# Designing a minibinder against a ribonuclease P protein

The target is the ribonuclease P protein component from Candidatus Woesebacteria.

Target sequence: MLPHRYSLAQEREFARVKKEGKTLQSESFGASFIYEGENIPSRFGFIVSNKISKLAVERNRIKRAMKEGVRGMLEKVDFGFLAVFFAKPTATKRTGEEITNEVKEVITKII

Starting binder sequence: SDPAVREARRLFENEGMTAEDMLQVLETAPNLSDDAIREILRLTRLAAERNGGKDVDLSPVDQ

The two are predicted to dock like this:
């Protein structure tokens, strides 16, 4: 039995980020986020649309690089954040290390 | 109707498009009403369900 209710709950969270979030732009992505309070574990989304690349391998490379940047900063952002990263076409011209470092720099501006 | 809603619906009608494509429309569109946001996200959910019932994930980044 799959939880239909869970999908609707995430829908509400995306709506909250769109309506109430702040957005920071970087070369390879935009990041939209809200702070929910220190007692709530942070949650992250990483969005790489087909318009960025039609190649699944390339989209996965970009998504993984963004995740790695958050993972490297988790001790500083493990609680309170709801953040969604949206790749830009320029991400296809960047190495994974460059994208990862961009994420870390954006996170220092958020905290 | 809102241009962003029409674009999201157009993308949804192409079964090769994903929930991430619709979330990108949501991200880039300015000045959306609550109803427009809700409709784009409804299409996003339906696209995720079409792809085997998996949702677009907002989760902790664990190992």
């Amino acid at each position: 039995m799959l939880p239909h209710r869970y999908s609707l709950a995430q829908e509400r969270e995306f709506a909250r980020v769109k309506k109430e979030g702040k957005t920071l732009q970087s070369e390879s992505f935009g990041a939209s986020f809200i702070y929910e309070g220190e007692n709530i574990p942070s949650r992250f989304g990483f969005i790489v649309s087909n318009k960025i690349s039609k190649l699944a391998v390339e989209r996965n490379r970009i998504k993984r690089a963004m995740k790695e940047g958050v993972r490297g900063m988790l001790e500083k952002v493990d609680f309170g954040f709801l953040a969604v990263f949206f790749a830009k076409p320029t991400a296809t011209k960047r190495t994974g290390e460059e994208i990862t470092n961009e994420v870390k720099e954006v996170i220092t501006k958020i905290i | 109707s809102d241009p962003a809603v029409r674009e999201a619906r157009r993308l949804f009608e192409n079964e090769g498009m994903t929930a991430e494509d619709m979330l990108q429309v949501l991200e880039t569109a300015p000045n959306l009403s609550d109803d427009a946001i809700r409709e784009i996200l409804r299409l996003t959910r339906l696209a995720a369900e079409r792809n085997g019932g998996k949702d677009v994930d907002l989760s902790p980044v664990d190992q």

All structures and binding effects described here come from computation rather than measurement.

## Helical contacts and the binder's tail

Q: What happens with Q24F in the binder's helix 2 and R45Q in helix 3?

A: Predicted affinity falls sharply. In the starting design, Gln24 rests against target Ser49, and Arg45 forms a salt bridge with target Glu11. The variant has no reliable modelled pose. The bulky ring or the lost charge could be responsible, and this trial cannot separate them.

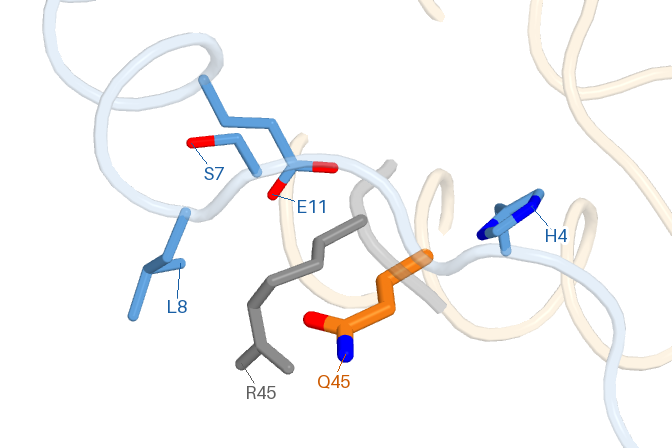
R45Q near target His4, Ser7, Leu8 and Glu11, with the old side chain gray, the new one orange and target residues blue. The close-ups each come from a single predicted structure, whose polar contacts are dashed; only those that persist from model to model count as bonds in the text.

Q: How does E20D, in helix 2, compare with the starting design?

A: It is computed to be strongly unfavorable. Glu20 packs against target Ile47 and Val48, hydrogen-bonds to the Val48 backbone and pairs with target Lys63. Aspartate keeps the charge but is one carbon shorter, so it may not reach these partners. That is an inference, since the variant cannot be placed with confidence.

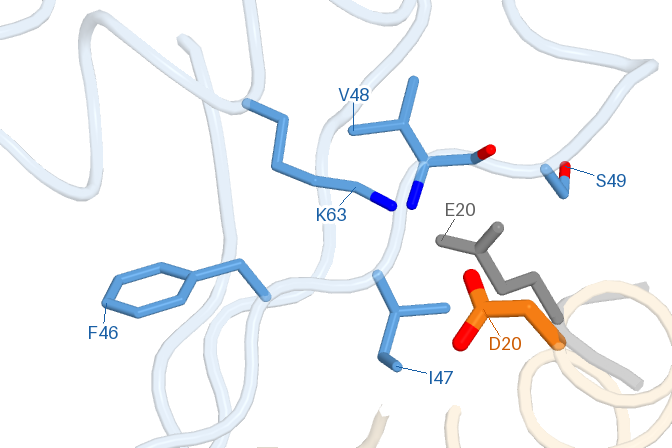
E20D overlaid on the earlier pose, near target Ile47, Val48 and Lys63.

Q: What does L58D do in the binder's C-terminal tail?

A: It is predicted to diminish binding greatly, so the starting design remains the running best. Leu58 lies against target Glu13, Phe14 and Leu82, and its backbone hydrogen-bonds to target Gln10. No dependable pose emerges for the variant, but a carboxylate probably suits neither the hydrophobic side chains nor the nearby glutamate.

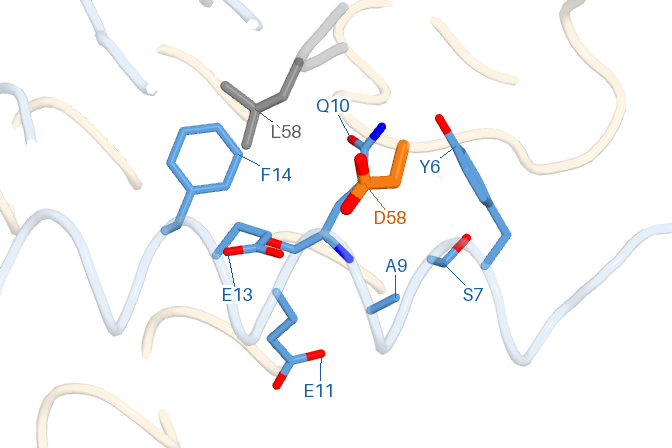
L58D overlaid on the earlier pose, near target Gln10, Glu13 and Phe14.

## The face of helix 2

Q: What follows from combining E27F in helix 2 with D57E in the tail?

A: Predicted affinity rises, and both mutations enter the running best. Glu27 hydrogen-bonded to target Ser32 and, through its backbone, to Lys18, while touching Phe86. Phe27 instead nestles among target Phe14, Val17, Lys18, Ser32, Ile47, Val84 and Phe86, a largely nonpolar patch that plausibly suits a ring. Asp57 only grazed the target, whereas the longer Glu57 forms a salt bridge with target Lys67.

The pose also shifts, giving binder Gln24 a hydrogen bond to the backbone of target Ala87 and costing the tail its backbone bonds to target Gln10 and Phe44. Neither mutation can be credited alone.

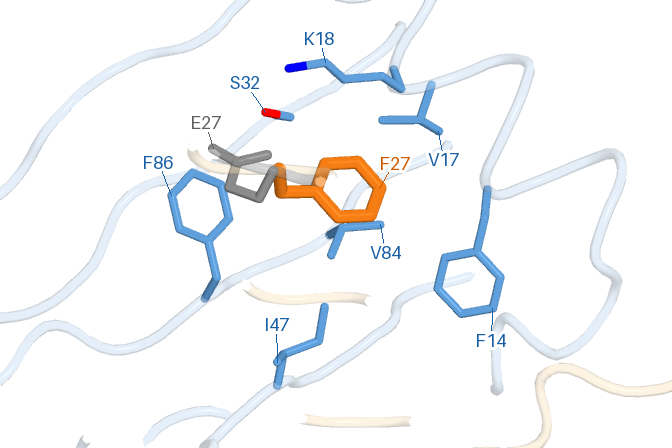
E27F among target Phe14, Val17, Ile47, Val84 and Phe86.

Q: How do Q24I in helix 2 and E57K in the tail fare together?

A: Predicted affinity is essentially unchanged, and the running best stays. Ile24 packs against target Ile47 and Phe86, giving up glutamine's bond to the Ala87 backbone. Lys57 loses the salt bridge to target Lys67. Either these polar contacts contribute little, or new packing offsets their loss.

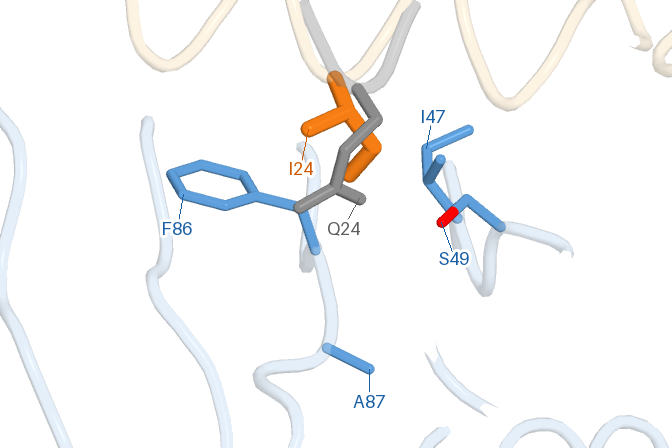
Q24I beside target Ile47, Ser49, Phe86 and Ala87.

Q: What is the effect of L23F, in helix 2?

A: It is computed to be about neutral and is not kept. Leu23 packs against target Phe14 and Ile47. In a shifted pose, phenylalanine keeps those neighbors and also reaches target Tyr6. There seems to be room for a ring, though no clear reward for it.

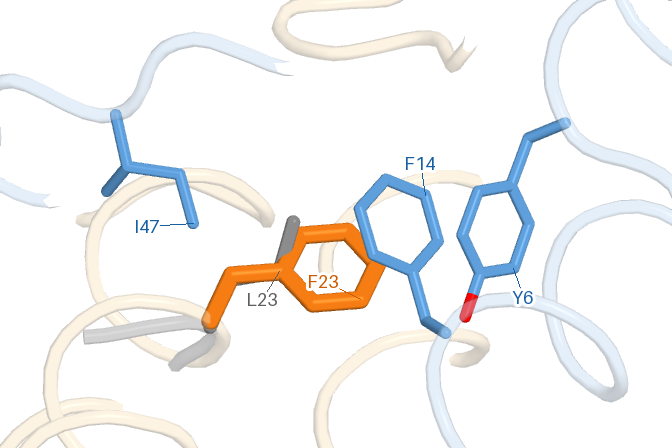
L23F beside target Tyr6, Phe14 and Ile47.

Q: What does F27Y, which adds a hydroxyl to this helix 2 ring, do?

A: Predicted affinity holds steady, so Phe27 stays. Tyrosine keeps the same packing partners and adds a hydrogen bond to the backbone of target Phe14 as the pose shifts. The new bond may merely repay the cost of taking the hydroxyl out of water.

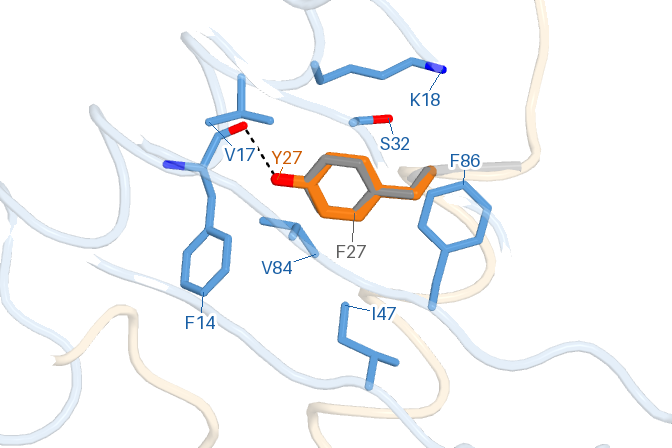
F27Y among target Phe14, Val17, Ile47 and Phe86.

Q: How does the binder respond to D21N, in helix 2?

A: Predicted affinity barely moves, and the mutation is dropped. Asp21 hydrogen-bonds to both the backbone and side chain of target Asn50, whereas Asn21 only brushes that region. Binder Glu20 also loses its packing against target Ile47 and Val48. The contacts do not explain why these losses cost so little.

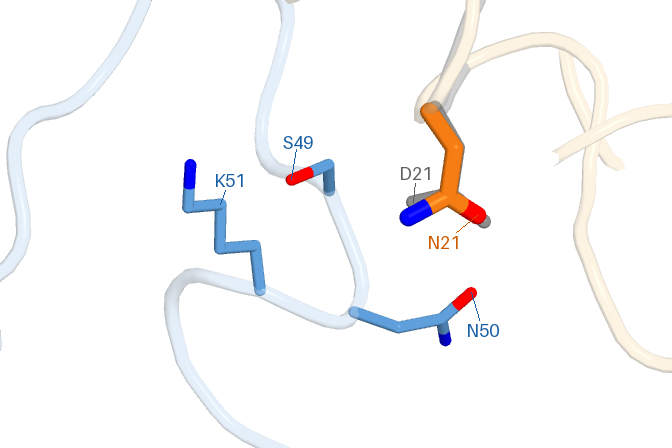
D21N near target Ser49, Asn50 and Lys51.

Q: What happens when helix 2 carries both L23M and F27S?

A: Predicted affinity decreases relative to the running best. Met23 keeps leucine's contacts with target Phe14 and Ile47. Ser27 touches target Phe86 and makes a backbone hydrogen bond to Lys18, but leaves the rest of the ring's patch. Lost packing at position 27 is the likelier cause, although the mutations are not isolated and the pose shifts.

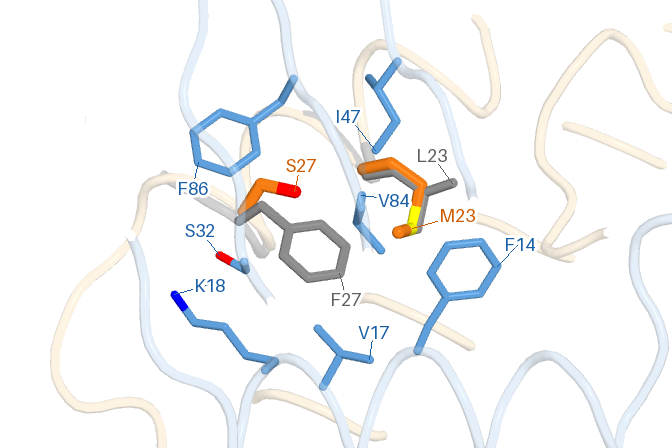
F27S and L23M near target Phe14, Ile47, Val84 and Phe86.

## The C-terminal tail

Q: What comes of P60Y, in the tail?

A: No real change in binding is predicted, and Pro60 is retained. Proline only skims target Ala9, and tyrosine finds no lasting partner. A large side chain presumably adds little unless it has a surface to settle on.

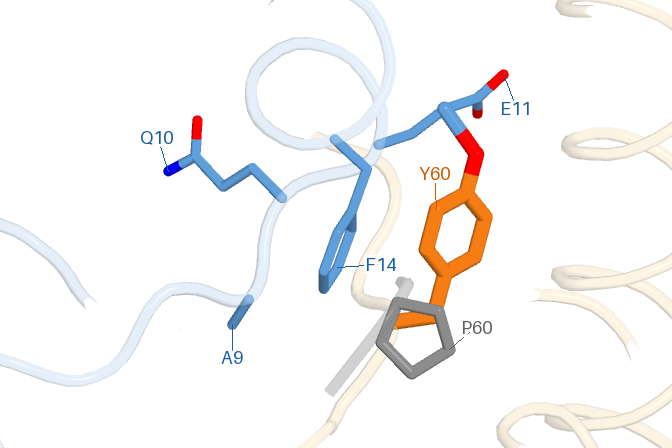
P60Y near target Ala9, Gln10, Glu11 and Phe14.

Q: And D62N, two residues farther along?

A: It is predicted to boost binding and joins the running best. Asp62 had no stable target contact, and Asn62 only grazes target Arg71 and Leu74, so direct contacts do not explain the gain. The pose shifts, bringing binder Thr44 and Ala48 against target Tyr6, and binder Val56 against target Phe14. Removing the charge may act indirectly, by changing how the binder sits.

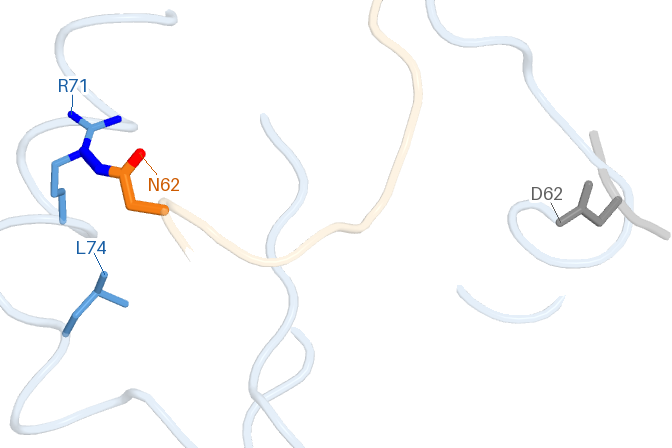
D62N near target Arg71 and Leu74, with the old binder overlaid on the new pose.

## Helix 3 and its flanking loops

Q: How does I37M, in helix 3, compare with the running best?

A: Predicted affinity stays about level, so Ile37 remains. Isoleucine lies against target Lys18 and Lys19, and methionine also reaches target Ala15. Either hydrophobic side chain can probably rest along the lysines' carbon chains.

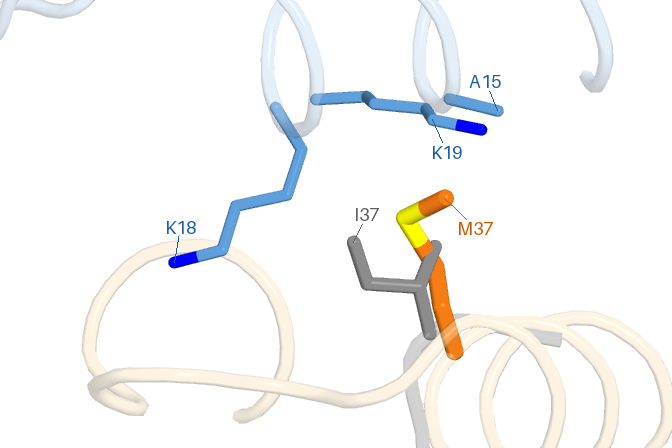
I37M beside target Ala15, Lys18 and Lys19.

Q: What about L41T, one turn along helix 3?

A: It is computed to make little difference and is not adopted. Leucine and threonine both pack against target Glu11 and Ala15, and binder Arg45 gains packing on Glu11. This spot apparently tolerates a smaller, more polar residue.

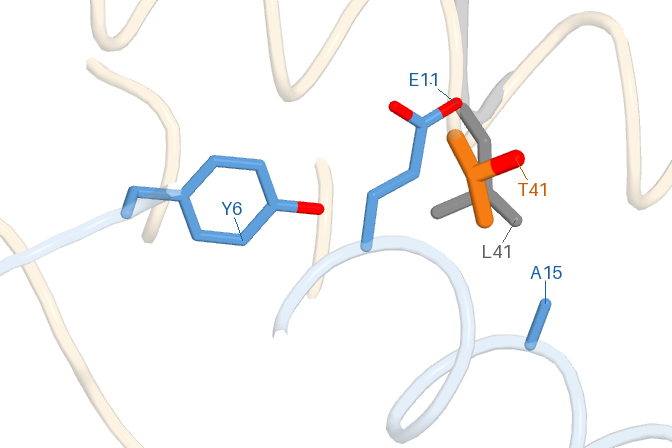
L41T near target Tyr6, Glu11 and Ala15.

Q: What results from L32N, in the loop before helix 3, together with E57N in the tail?

A: The pair is computed to be unfavorable. Asn32 keeps leucine's contact with target Lys18 and adds a hydrogen bond to it. Glu57, which in the current running best hydrogen-bonds to target His4, gives way to an asparagine resting on target Ala9. As the pose shifts, binder Thr44 and Ala48 leave target Tyr6, and binder Leu58 loses its backbone bond to target Gln10. These losses may outweigh the new bonding, but neither mutation can be singled out.

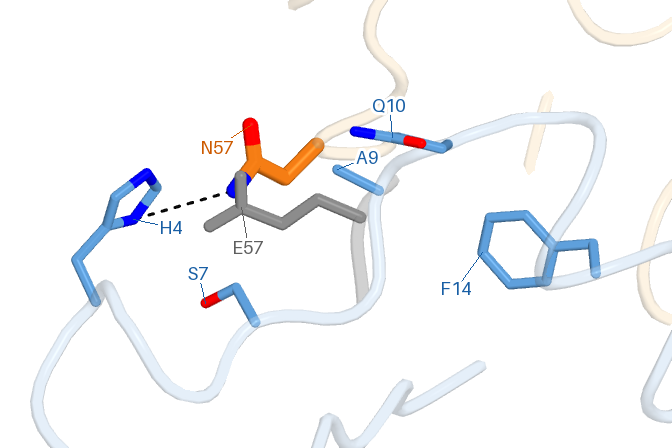
E57N near target His4, Ala9 and Gln10.

## Side chains across the helical bundle

Q: How do E7F in helix 1 and L23Y in helix 2 behave as a pair?

A: Predicted affinity falls steeply. Phe7 gives up glutamate's salt bridge to target Lys51 and finds no steady replacement. Tyr23 still touches target Phe14 and Ile47 but misses Tyr6, which Leu23 reaches in the running best. The shifted pose also loses the Tyr6 packing of binder Thr44 and Ala48. Since phenylalanine was tolerated at position 23 earlier, the hydroxyl or the lost salt bridge seems more suspect than ring size.

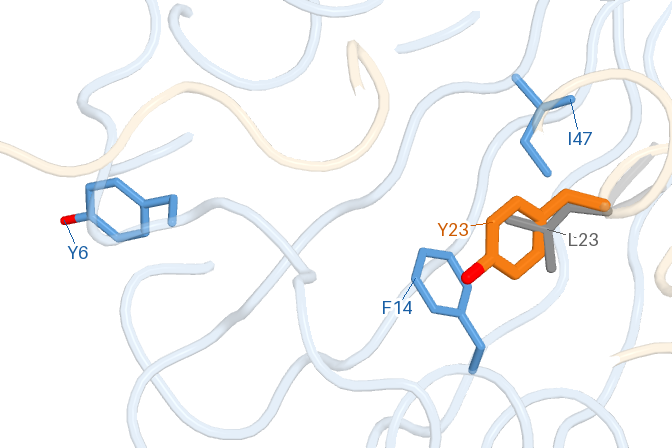
L23Y beside target Tyr6, Phe14 and Ile47.

Q: What does Q24L do in helix 2?

A: It is predicted to diminish binding. Gln24 now packs against target Ile47 and Ser49, hydrogen-bonding to Ser49 and the Ala87 backbone. Leucine touches target Ser49 and Phe86 but cannot make those bonds. The pose shifts, and helix 3 loses its packing on target Tyr6. Because isoleucine was tolerated in an earlier pair, leucine's shape may matter more than the missing bonds.

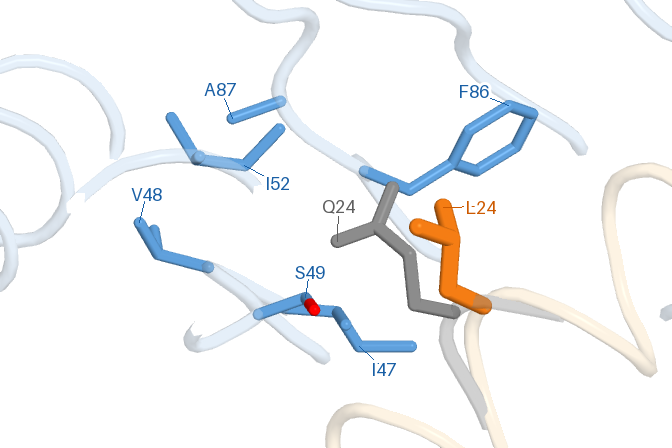
Q24L near target Ile47, Ser49, Phe86 and Ala87.

Q: And Q24A, at the same position?

A: Predicted affinity is about the same as for the running best, which keeps Gln24. Alanine makes only faint contact with target Ile47 and Ser49. Glutamine's hydrogen bonds therefore look dispensable, which supports the idea that leucine's problem is its fit.

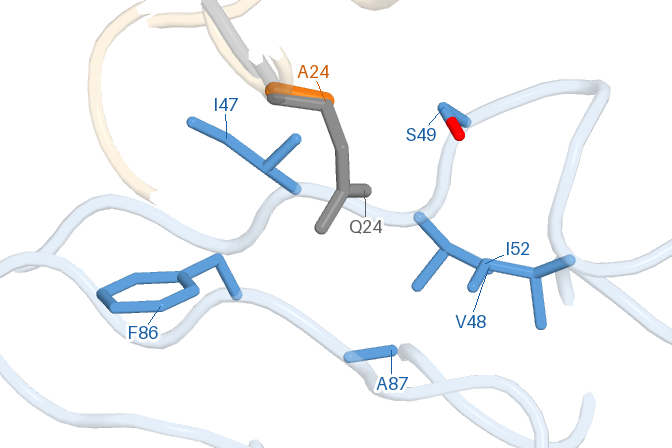
Q24A near target Ile47, Ser49, Phe86 and Ala87.

Q: What is the outcome of M17L, in the loop before helix 2, with L41I in helix 3?

A: Predicted affinity decreases, and neither mutation is kept. Both residues at position 17 scarcely reach target Asn50, and Ile41 packs against target Glu11 and Ala15 just as leucine does. The contacts offer no explanation for the drop.

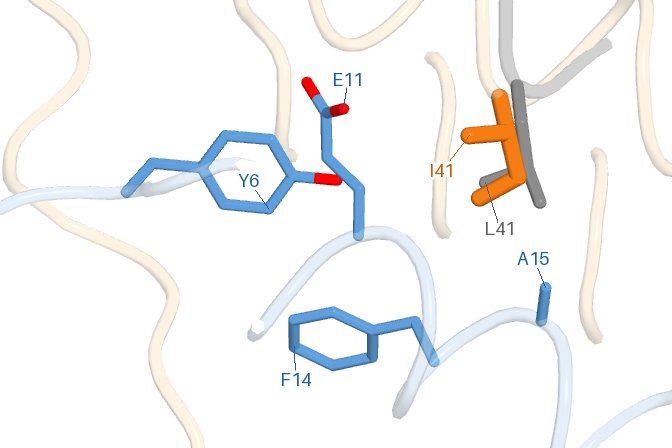
L41I near target Tyr6, Glu11, Phe14 and Ala15.

## What this target wants from a binder

The overall best design carries E27F, D57E and D62N. Its modelled interface is confident, and its predicted affinity is far above that of the starting design.

Final binder sequence: SDPAVREARRLFENEGMTAEDMLQVLFTAPNLSDDAIREILRLTRLAAERNGGKDVELSPVNQ

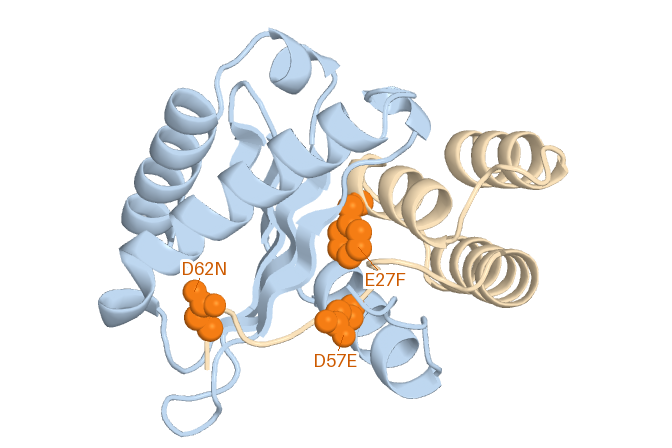
The whole final complex, with the target pale blue, the binder pale orange and side chains that differ from the start as orange spheres.

The predictions favor a hydrophobic center. Binder position 27 suits phenylalanine or tyrosine, covering the patch around target Phe14, Val17, Ile47, Val84 and Phe86. Position 23 accepts leucine or phenylalanine beside it. In the tail, Leu58 packs against target Phe14, Phe44 and Leu82, while Ser59 and Val61 extend the interface along the target strand containing Phe44.

Around that center, the predictions favor a full-length glutamate at binder position 20, reaching target Lys63 and the Val48 backbone, and asparagine over aspartate at position 62. Binder Glu7 and Arg45, paired with target Lys51 and Glu11, are prudent to keep, although each was changed only alongside another mutation. Binder positions 21, 37 and 60 tolerate the substitutions tried, as does position 41 with threonine.

The predictions argue against aspartate at binder positions 20 and 58, leucine at 24 and, less certainly, a small polar residue at 27. They also caution against pulling helix 3 away from target Tyr6, a loss shared by several designs with lower predicted affinity.